Interviewer: The target is a pyridoxamine 5'-phosphate oxidase family protein from Nocardioides panacihumi: MNELWFRGQLREIGRAECLELLESTSVGRIAFCSIRGPVVLPVNHAMIGGEIVVRVTPAGQTSRYLRDSGPGADLTFEVDAFDESTKSGWSVLVNGSARAGEPESMLGATDRPVPWPAGSYWEYVRIRPNRVTGRRLVTA

The starting binder is an antibody Fv: VH: QVQLQQPGAELVKPGASVKLSCKASGYTFTTHWIHWVKQRPGHGLEWIGEIYTFNGKTNYNEKIQKKATLTADKSSSTAFMQLSSLTSEDSAVYYCARGPKTSGIDVWGAGTTVTVSS VL: DILLTQSPAILSVSPGERVSFSCRASQSVDFFLHWYQQRTNGSPRLLIKYVALLESGIPSRFSGSGSGTDFTLSINSVESEDIANYYCQQTFSNRRTFGSGTKLEIK

Folding the sequences together gives this model.
């Protein structure tokens, strides 16, 4: 007998709770459309000063995408948690704008633009959460 | 008002177990981690462990291996810590606290004073 | 485990003086460093998160700085209500650790 597909309800999660869920996790997924097609990569993250801060590999795909796209590049960030035993869970999706993050600039009140380093690799990326949507999978 | 309610005191005998409760109110219980922190009289703060109340995932201080067991009950919005095989070294105040994964712990209970006495 | 060493163990100052608390990590914790105040017979209270971000409701006389392994909490004009123990904490590792603590006394 095939396992029945999930029969619960998806309910929307408000922005405030989504931000709390982002703060309750430290691993998420960054996604963008590269020249070679869609890319999804697992990353470590933290919520700092209302932005998602991600540590990236300097020579990696994310750094290349951001260098090629320039300041304010669009990308998607996703976090989730699921419980297989209860068939319940939540997910949060963020559509945001990326910018380079220096450790010092992340710790202070800074509205100074951080220049995109020409030919440089990134260590930190800050993502402004322009649109945040969430879904909760509940058993009805 | 986000609050974590803990009983004030527990008196227990050496070798016994005790289960400390931490009742949460004023927020959605499943959206935060609950931390437990030990403080012996005249000493600093010692992190015991944390539990993600959504799915019961735990992380423990390895030095307190098998001393503490963390659980959570979503229906009563209550976190629990069981301390086993108690000795005089376990006499302390035990705080429960709420916090995000990588930021600071923003809400603390008043603590439960555990006294291990023969 | 990441050891956090706070120095000195006791600070004694007069009201209105500026005071600084030191926290040194045994390895880099990036910016995952937070500060707490604990008054006598009280629970810890979060003062500063992520090195320098002041928690809501905390007086602006408190500030934080540092990065990597060396961190400082400062009070620019000490008041009598600031008598407390102060602890740093790192969350870079899943094995959280607190610093050894610094007691602030008023002369």

Where do they meet?

Designer: The heavy chain covers a target helix from Glu17 to Ser24 and strands around Phe82 and Trp90. The light chain meets the target around Ile48, Arg55 and Tyr124. All structures and binding effects here are computed, not measured. Antibody residues are marked heavy or light and numbered sequentially along each chain; the template is the best design so far.

Interviewer: Does changing light tyrosine 50 to lysine gain or lose affinity?

Designer: It loses a great deal of predicted affinity. This CDR-L2 ring rests against target Ile48, and a charged lysine probably suits that hydrophobic neighbour poorly. The variant has no reliable modelled placement.

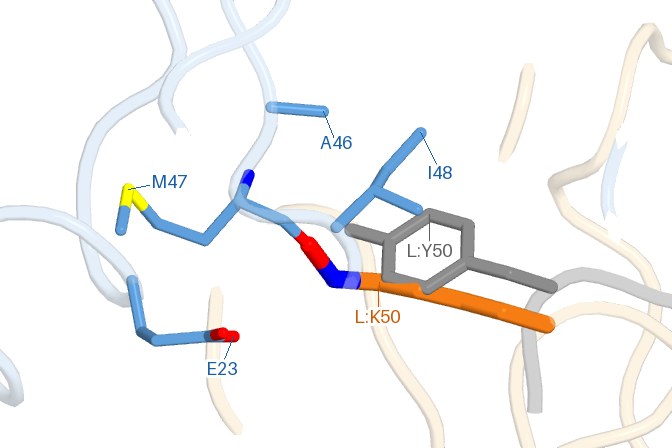
Light tyrosine 50 to lysine, with the old side chain gray, the new one orange, and target residues including Met47 and Ile48 blue. The close-ups each come from a single predicted structure, whose polar contacts are dashed; the text follows the consensus of the predictions, so the two can differ.

Interviewer: Take heavy threonine 31 to leucine with heavy phenylalanine 54 to tyrosine. Does binding drop?

Designer: Yes, predicted binding drops steeply. Heavy Thr31 in CDR-H1 touches target Glu17 and Leu21, while heavy Phe54 in CDR-H2 nestles among target Ala81, Phe82, Gly89 and Trp90. Leucine's bulk or tyrosine's hydroxyl might not fit, but the new contacts are uncertain and neither edit is isolated.

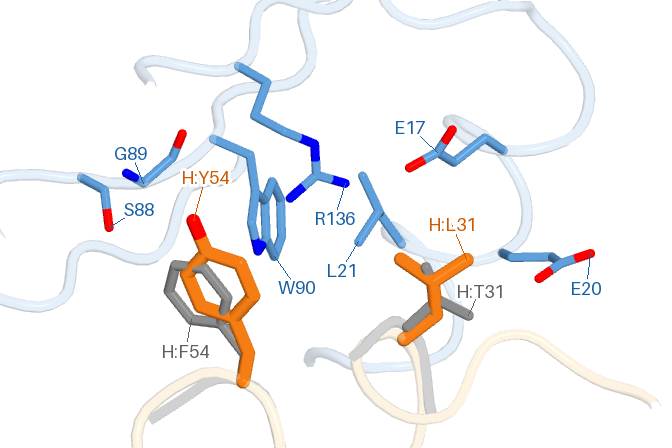
Heavy threonine 31 to leucine and phenylalanine 54 to tyrosine, with target Glu17, Leu21, Gly89 and Trp90.

Interviewer: Is heavy tyrosine 52 to isoleucine better, worse or the same as the template?

Designer: Far worse, by prediction. The CDR-H2 tyrosine hydrogen-bonds to target Trp90. Isoleucine's side chain cannot, which may be why no convincing complex emerges.

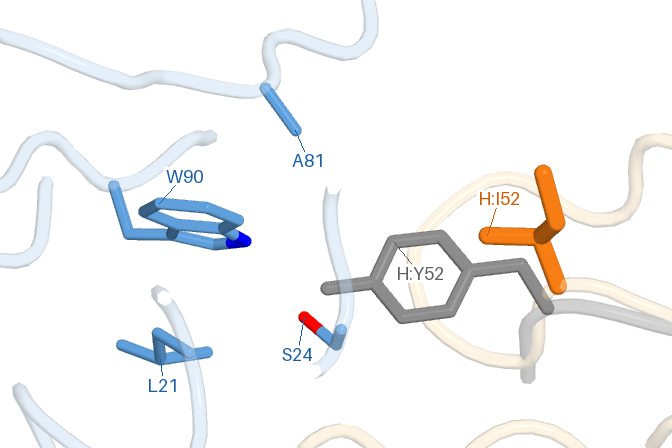
Heavy tyrosine 52 to isoleucine, laid onto the template's pose, with target Leu21, Ser24 and Trp90.

Interviewer: Would heavy phenylalanine 54 to tyrosine plus light phenylalanine 31 to valine loosen the grip?

Designer: Yes, the modelled grip loosens greatly, leaving the placement unclear. Light Phe31 in CDR-L1 lies against target Ile48, Met106 and Tyr124, and valine may be too short to span them. Both variants containing heavy Tyr54 fare badly, but each has a second edit that could be responsible.

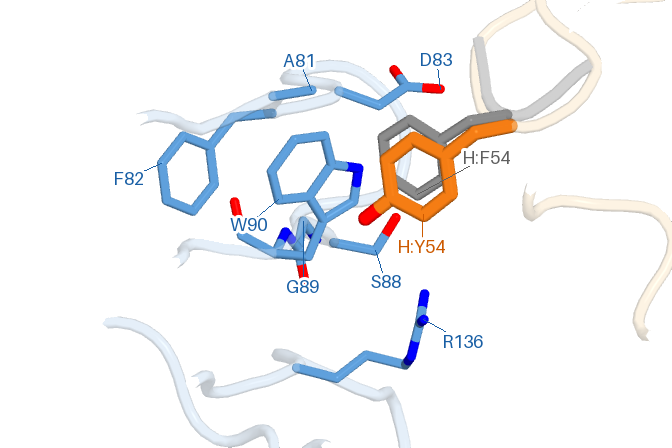
Heavy phenylalanine 54 to tyrosine, laid onto the template's pose, with target Ala81, Phe82, Gly89 and Trp90.

Interviewer: Characterise the effect of light tyrosine 50 to serine.

Designer: Unfavourable: predicted binding suffers. Serine hardly reaches target Ile48, and a new contact between heavy Lys101 and target Ser26 apparently does not compensate. Together with the larger loss for lysine, this suggests that the ring's packing matters and that positive charge here costs still more.

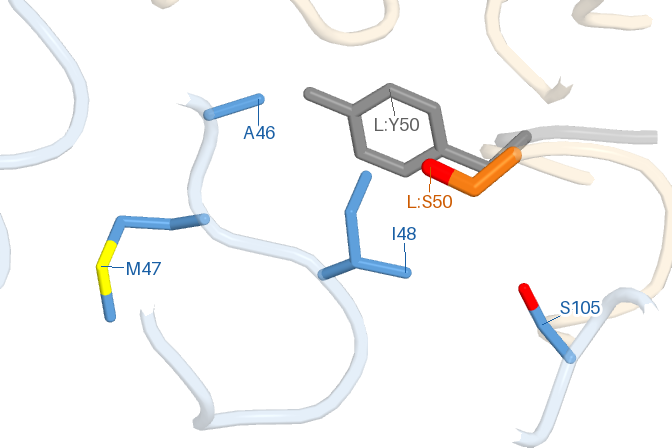
Light tyrosine 50 to serine, with target Ala46, Met47 and Ile48.

Interviewer: Does heavy lysine 101 to leucine make it bind better?

Designer: No, it is expected to bind far worse. This CDR-H3 lysine lies along target Ser24 and Thr25, and its backbone hydrogen-bonds to the backbone of target Glu23. Leucine could keep that bond in principle, but its branched, nonpolar side chain may suit this polar patch poorly. Its own contacts are unresolved.

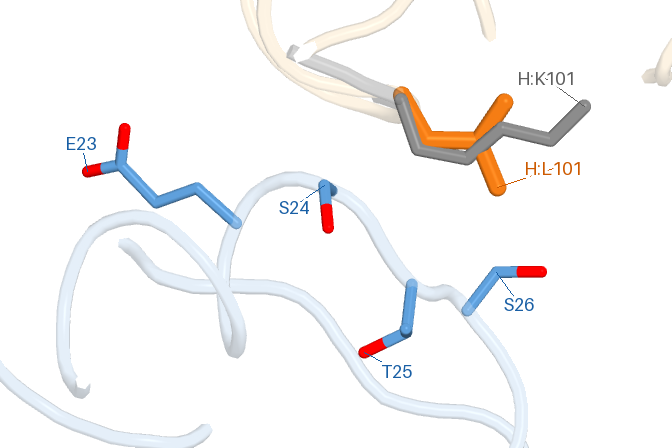
Heavy lysine 101 to leucine, with target Glu23, Ser24, Thr25 and Ser26.

Interviewer: Does light leucine 53 to isoleucine gain or lose affinity?

Designer: Neither; computed affinity is roughly conserved. The CDR-L2 leucine only grazes target Ile48, Gly49 and Leu107, and isoleucine brushes the first two. A similar side chain at the rim seems to matter little, and the template stays.

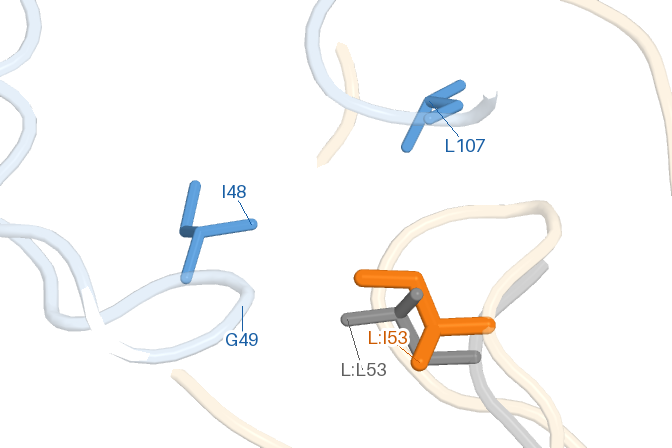
Light leucine 53 to isoleucine, with target Ile48, Gly49 and Leu107.

Interviewer: Judge heavy threonine 28 to serine with heavy proline 100 to isoleucine: does binding drop?

Designer: Yes, it drops sharply in the prediction, with no dependable pose. Heavy Thr28 in CDR-H1 just skims target Glu17, whereas heavy Pro100 in CDR-H3 sits against target Glu23. Isoleucine might crowd that glutamate or reshape the loop, though the two edits cannot be separated.

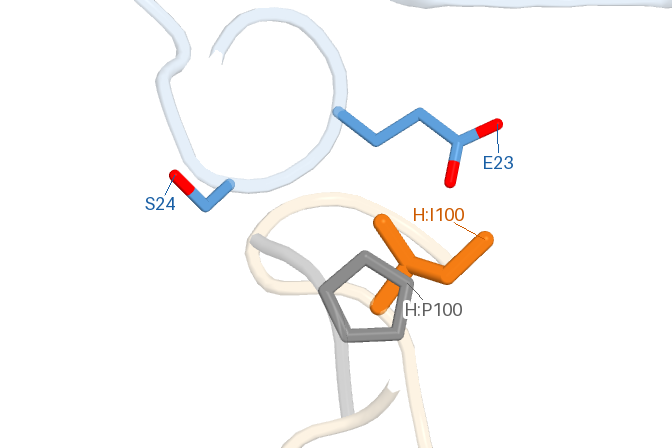
Heavy proline 100 to isoleucine, with target Glu23 and Ser24.

Interviewer: Is heavy threonine 28 to glycine with heavy tryptophan 33 to tyrosine better, worse or the same?

Designer: Predicted binding is much worse. Heavy Trp33 in CDR-H1 presses on target Ser24 and hydrogen-bonds to its backbone. Tyrosine may miss that geometry, or glycine may slacken the loop; the modelled complex is too uncertain to say.

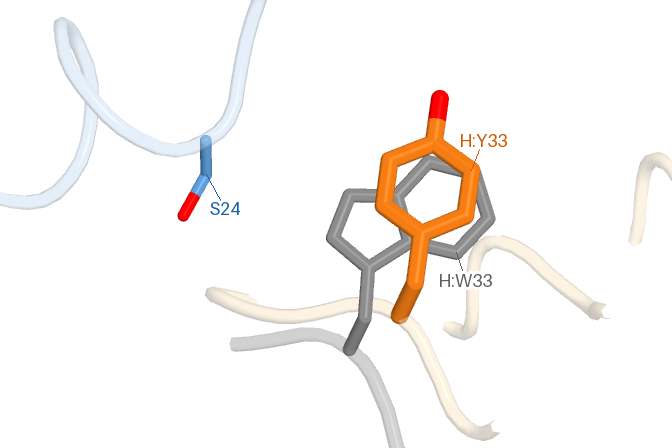
Heavy tryptophan 33 to tyrosine, with target Ser24.

Interviewer: With light aspartate 30 to arginine, would the antibody lose grip?

Designer: Yes, its predicted grip weakens severely. The CDR-L1 aspartate forms a salt bridge with target Arg55 and a hydrogen bond with target Tyr124. The variant has no clear pose, but reversing the charge probably turns attraction into repulsion.

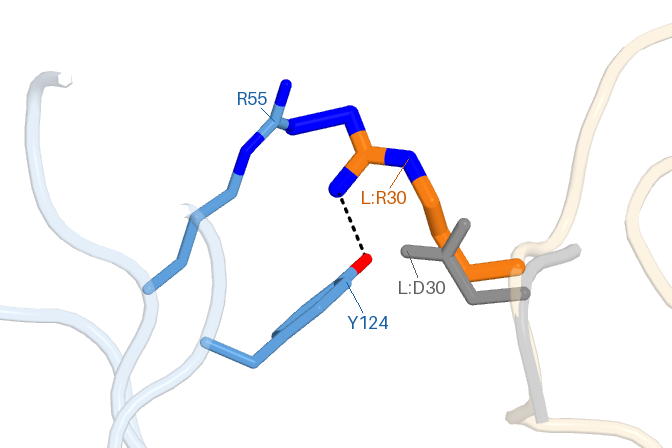
Light aspartate 30 to arginine, with target Arg55 and Tyr124.

Interviewer: What is the effect of heavy threonine 31 to valine?

Designer: Favourable: predicted binding improves, and this variant becomes the template. Valine keeps the contacts with target Glu17 and Leu21, adds Glu20, and hydrogen-bonds through its backbone to target Ser24. Elsewhere, heavy Asn55 now meets target Asp83. Replacing a hydroxyl with a methyl plausibly suits target Leu21 and the glutamates' carbon stems while adding little bulk.

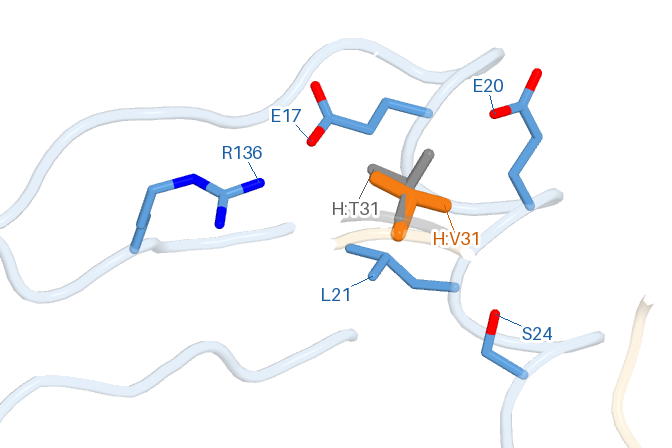
Heavy threonine 31 to valine, with target Glu17, Glu20, Leu21 and Ser24.

Interviewer: Does heavy tryptophan 33 to serine with heavy lysine 101 to isoleucine improve binding?

Designer: No, computed binding is far worse, with no credible placement. Both original residues contact target Ser24. Serine removes the large ring and isoleucine echoes the earlier leucine at heavy 101, so either could be responsible.

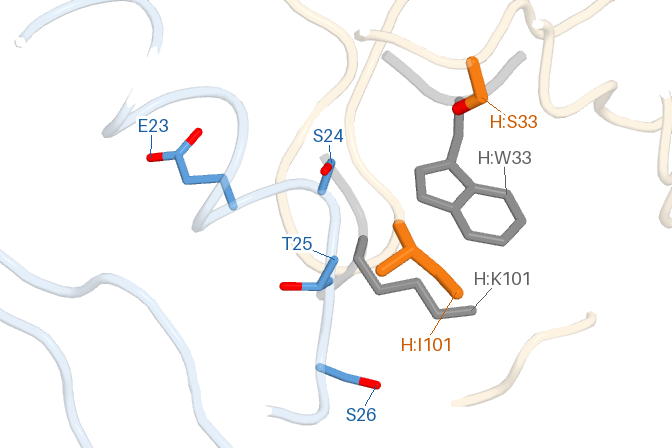
Heavy tryptophan 33 to serine and lysine 101 to isoleucine, with target Glu23 through Ser26.

Interviewer: Does light phenylalanine 31 to tryptophan gain or lose affinity?

Designer: Neither; predicted affinity holds about level, so the template keeps phenylalanine. That ring now touches target Ile48, Pro103, Met106 and Tyr124. Tryptophan trades Ile48 for Leu107 and hydrogen-bonds to the Pro103 backbone, while light Tyr50 gains a hydrogen bond to the backbone of target Met47. The added contacts do not explain the unchanged result.

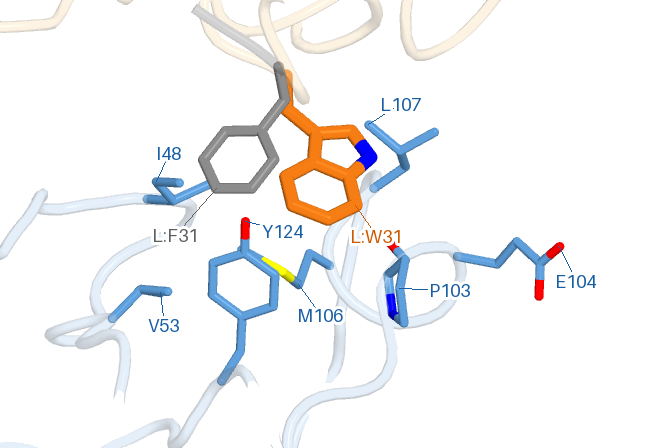
Light phenylalanine 31 to tryptophan, with target Ile48, Pro103, Met106, Leu107 and Tyr124.

Interviewer: And light phenylalanine 31 to isoleucine: does binding drop?

Designer: Yes, modelled binding falls a long way, and the new contacts cannot be trusted. Since tryptophan is tolerated, the patch between target Ile48, Pro103 and Tyr124 seems to need a broad aromatic ring, beyond mere hydrophobicity.

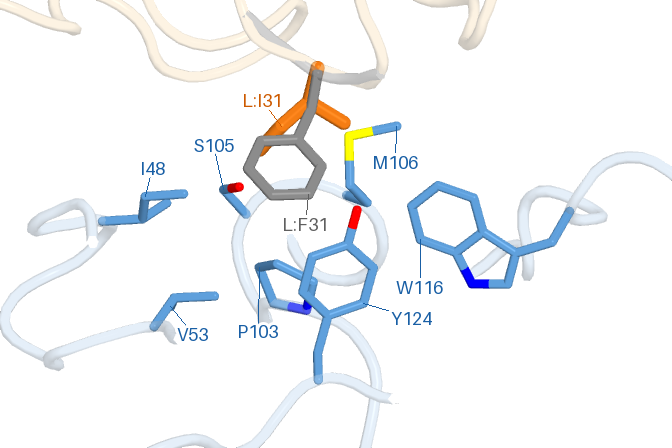
Light phenylalanine 31 to isoleucine, laid onto the template's pose, with target Ile48, Pro103, Met106 and Tyr124.

Interviewer: Is heavy histidine 32 to tyrosine with heavy proline 100 to glycine better, worse or the same?

Designer: Better, as predicted binding goes, and both edits join the template. In CDR-H1, tyrosine keeps histidine's hydrogen bond to target Glu20 and also leans against that residue. Glycine gives up most of proline's contact with target Glu23, but heavy Ser103 now touches and hydrogen-bonds to it. Glycine may let CDR-H3 settle differently, though neither edit can be credited alone.

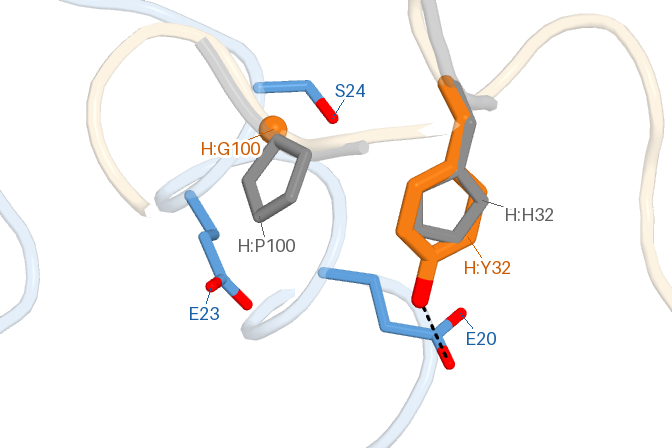
Heavy histidine 32 to tyrosine and proline 100 to glycine, with target Glu20, Glu23 and Ser24.

Interviewer: Which design is best overall?

Designer: The one carrying heavy Val31, Tyr32 and Gly100. It is predicted to bind far better than the start, with moderate confidence in the interface: VH: QVQLQQPGAELVKPGASVKLSCKASGYTFTVYWIHWVKQRPGHGLEWIGEIYTFNGKTNYNEKIQKKATLTADKSSSTAFMQLSSLTSEDSAVYYCARGGKTSGIDVWGAGTTVTVSS VL: DILLTQSPAILSVSPGERVSFSCRASQSVDFFLHWYQQRTNGSPRLLIKYVALLESGIPSRFSGSGSGTDFTLSINSVESEDIANYYCQQTFSNRRTFGSGTKLEIK

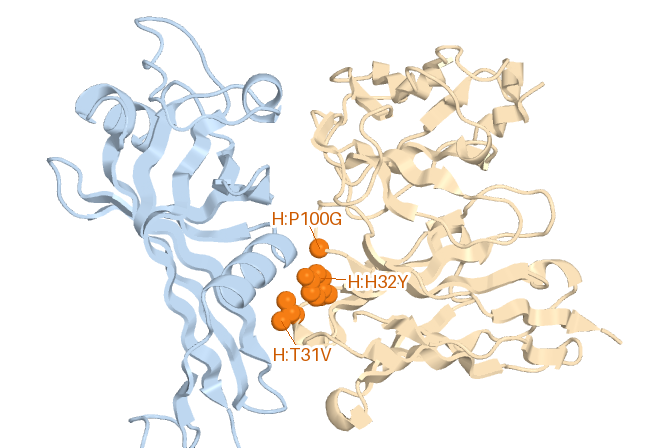
The final complex, with the target pale blue, the binder pale orange and side chains that differ from the start as orange spheres.

Interviewer: What does this target want from a binder?

Designer: Along the target helix, the predictions favour compact, nonpolar valine at heavy 31 and the pairing of heavy Tyr32 with Gly100. They favour keeping heavy Lys101, and heavy Tyr52 too, although its starting hydrogen bond is not among the final contacts. Heavy Trp33 and Phe54 look worth preserving, on evidence from paired edits only.

On the light chain, they favour aspartate at 30 facing target Arg55, an aromatic ring at 31, and tyrosine at 50 against target Ile48. They disfavour positive charge at light 30 or 50, smaller side chains at light 31 or 50, and branched aliphatic replacements at heavy 52 or 101.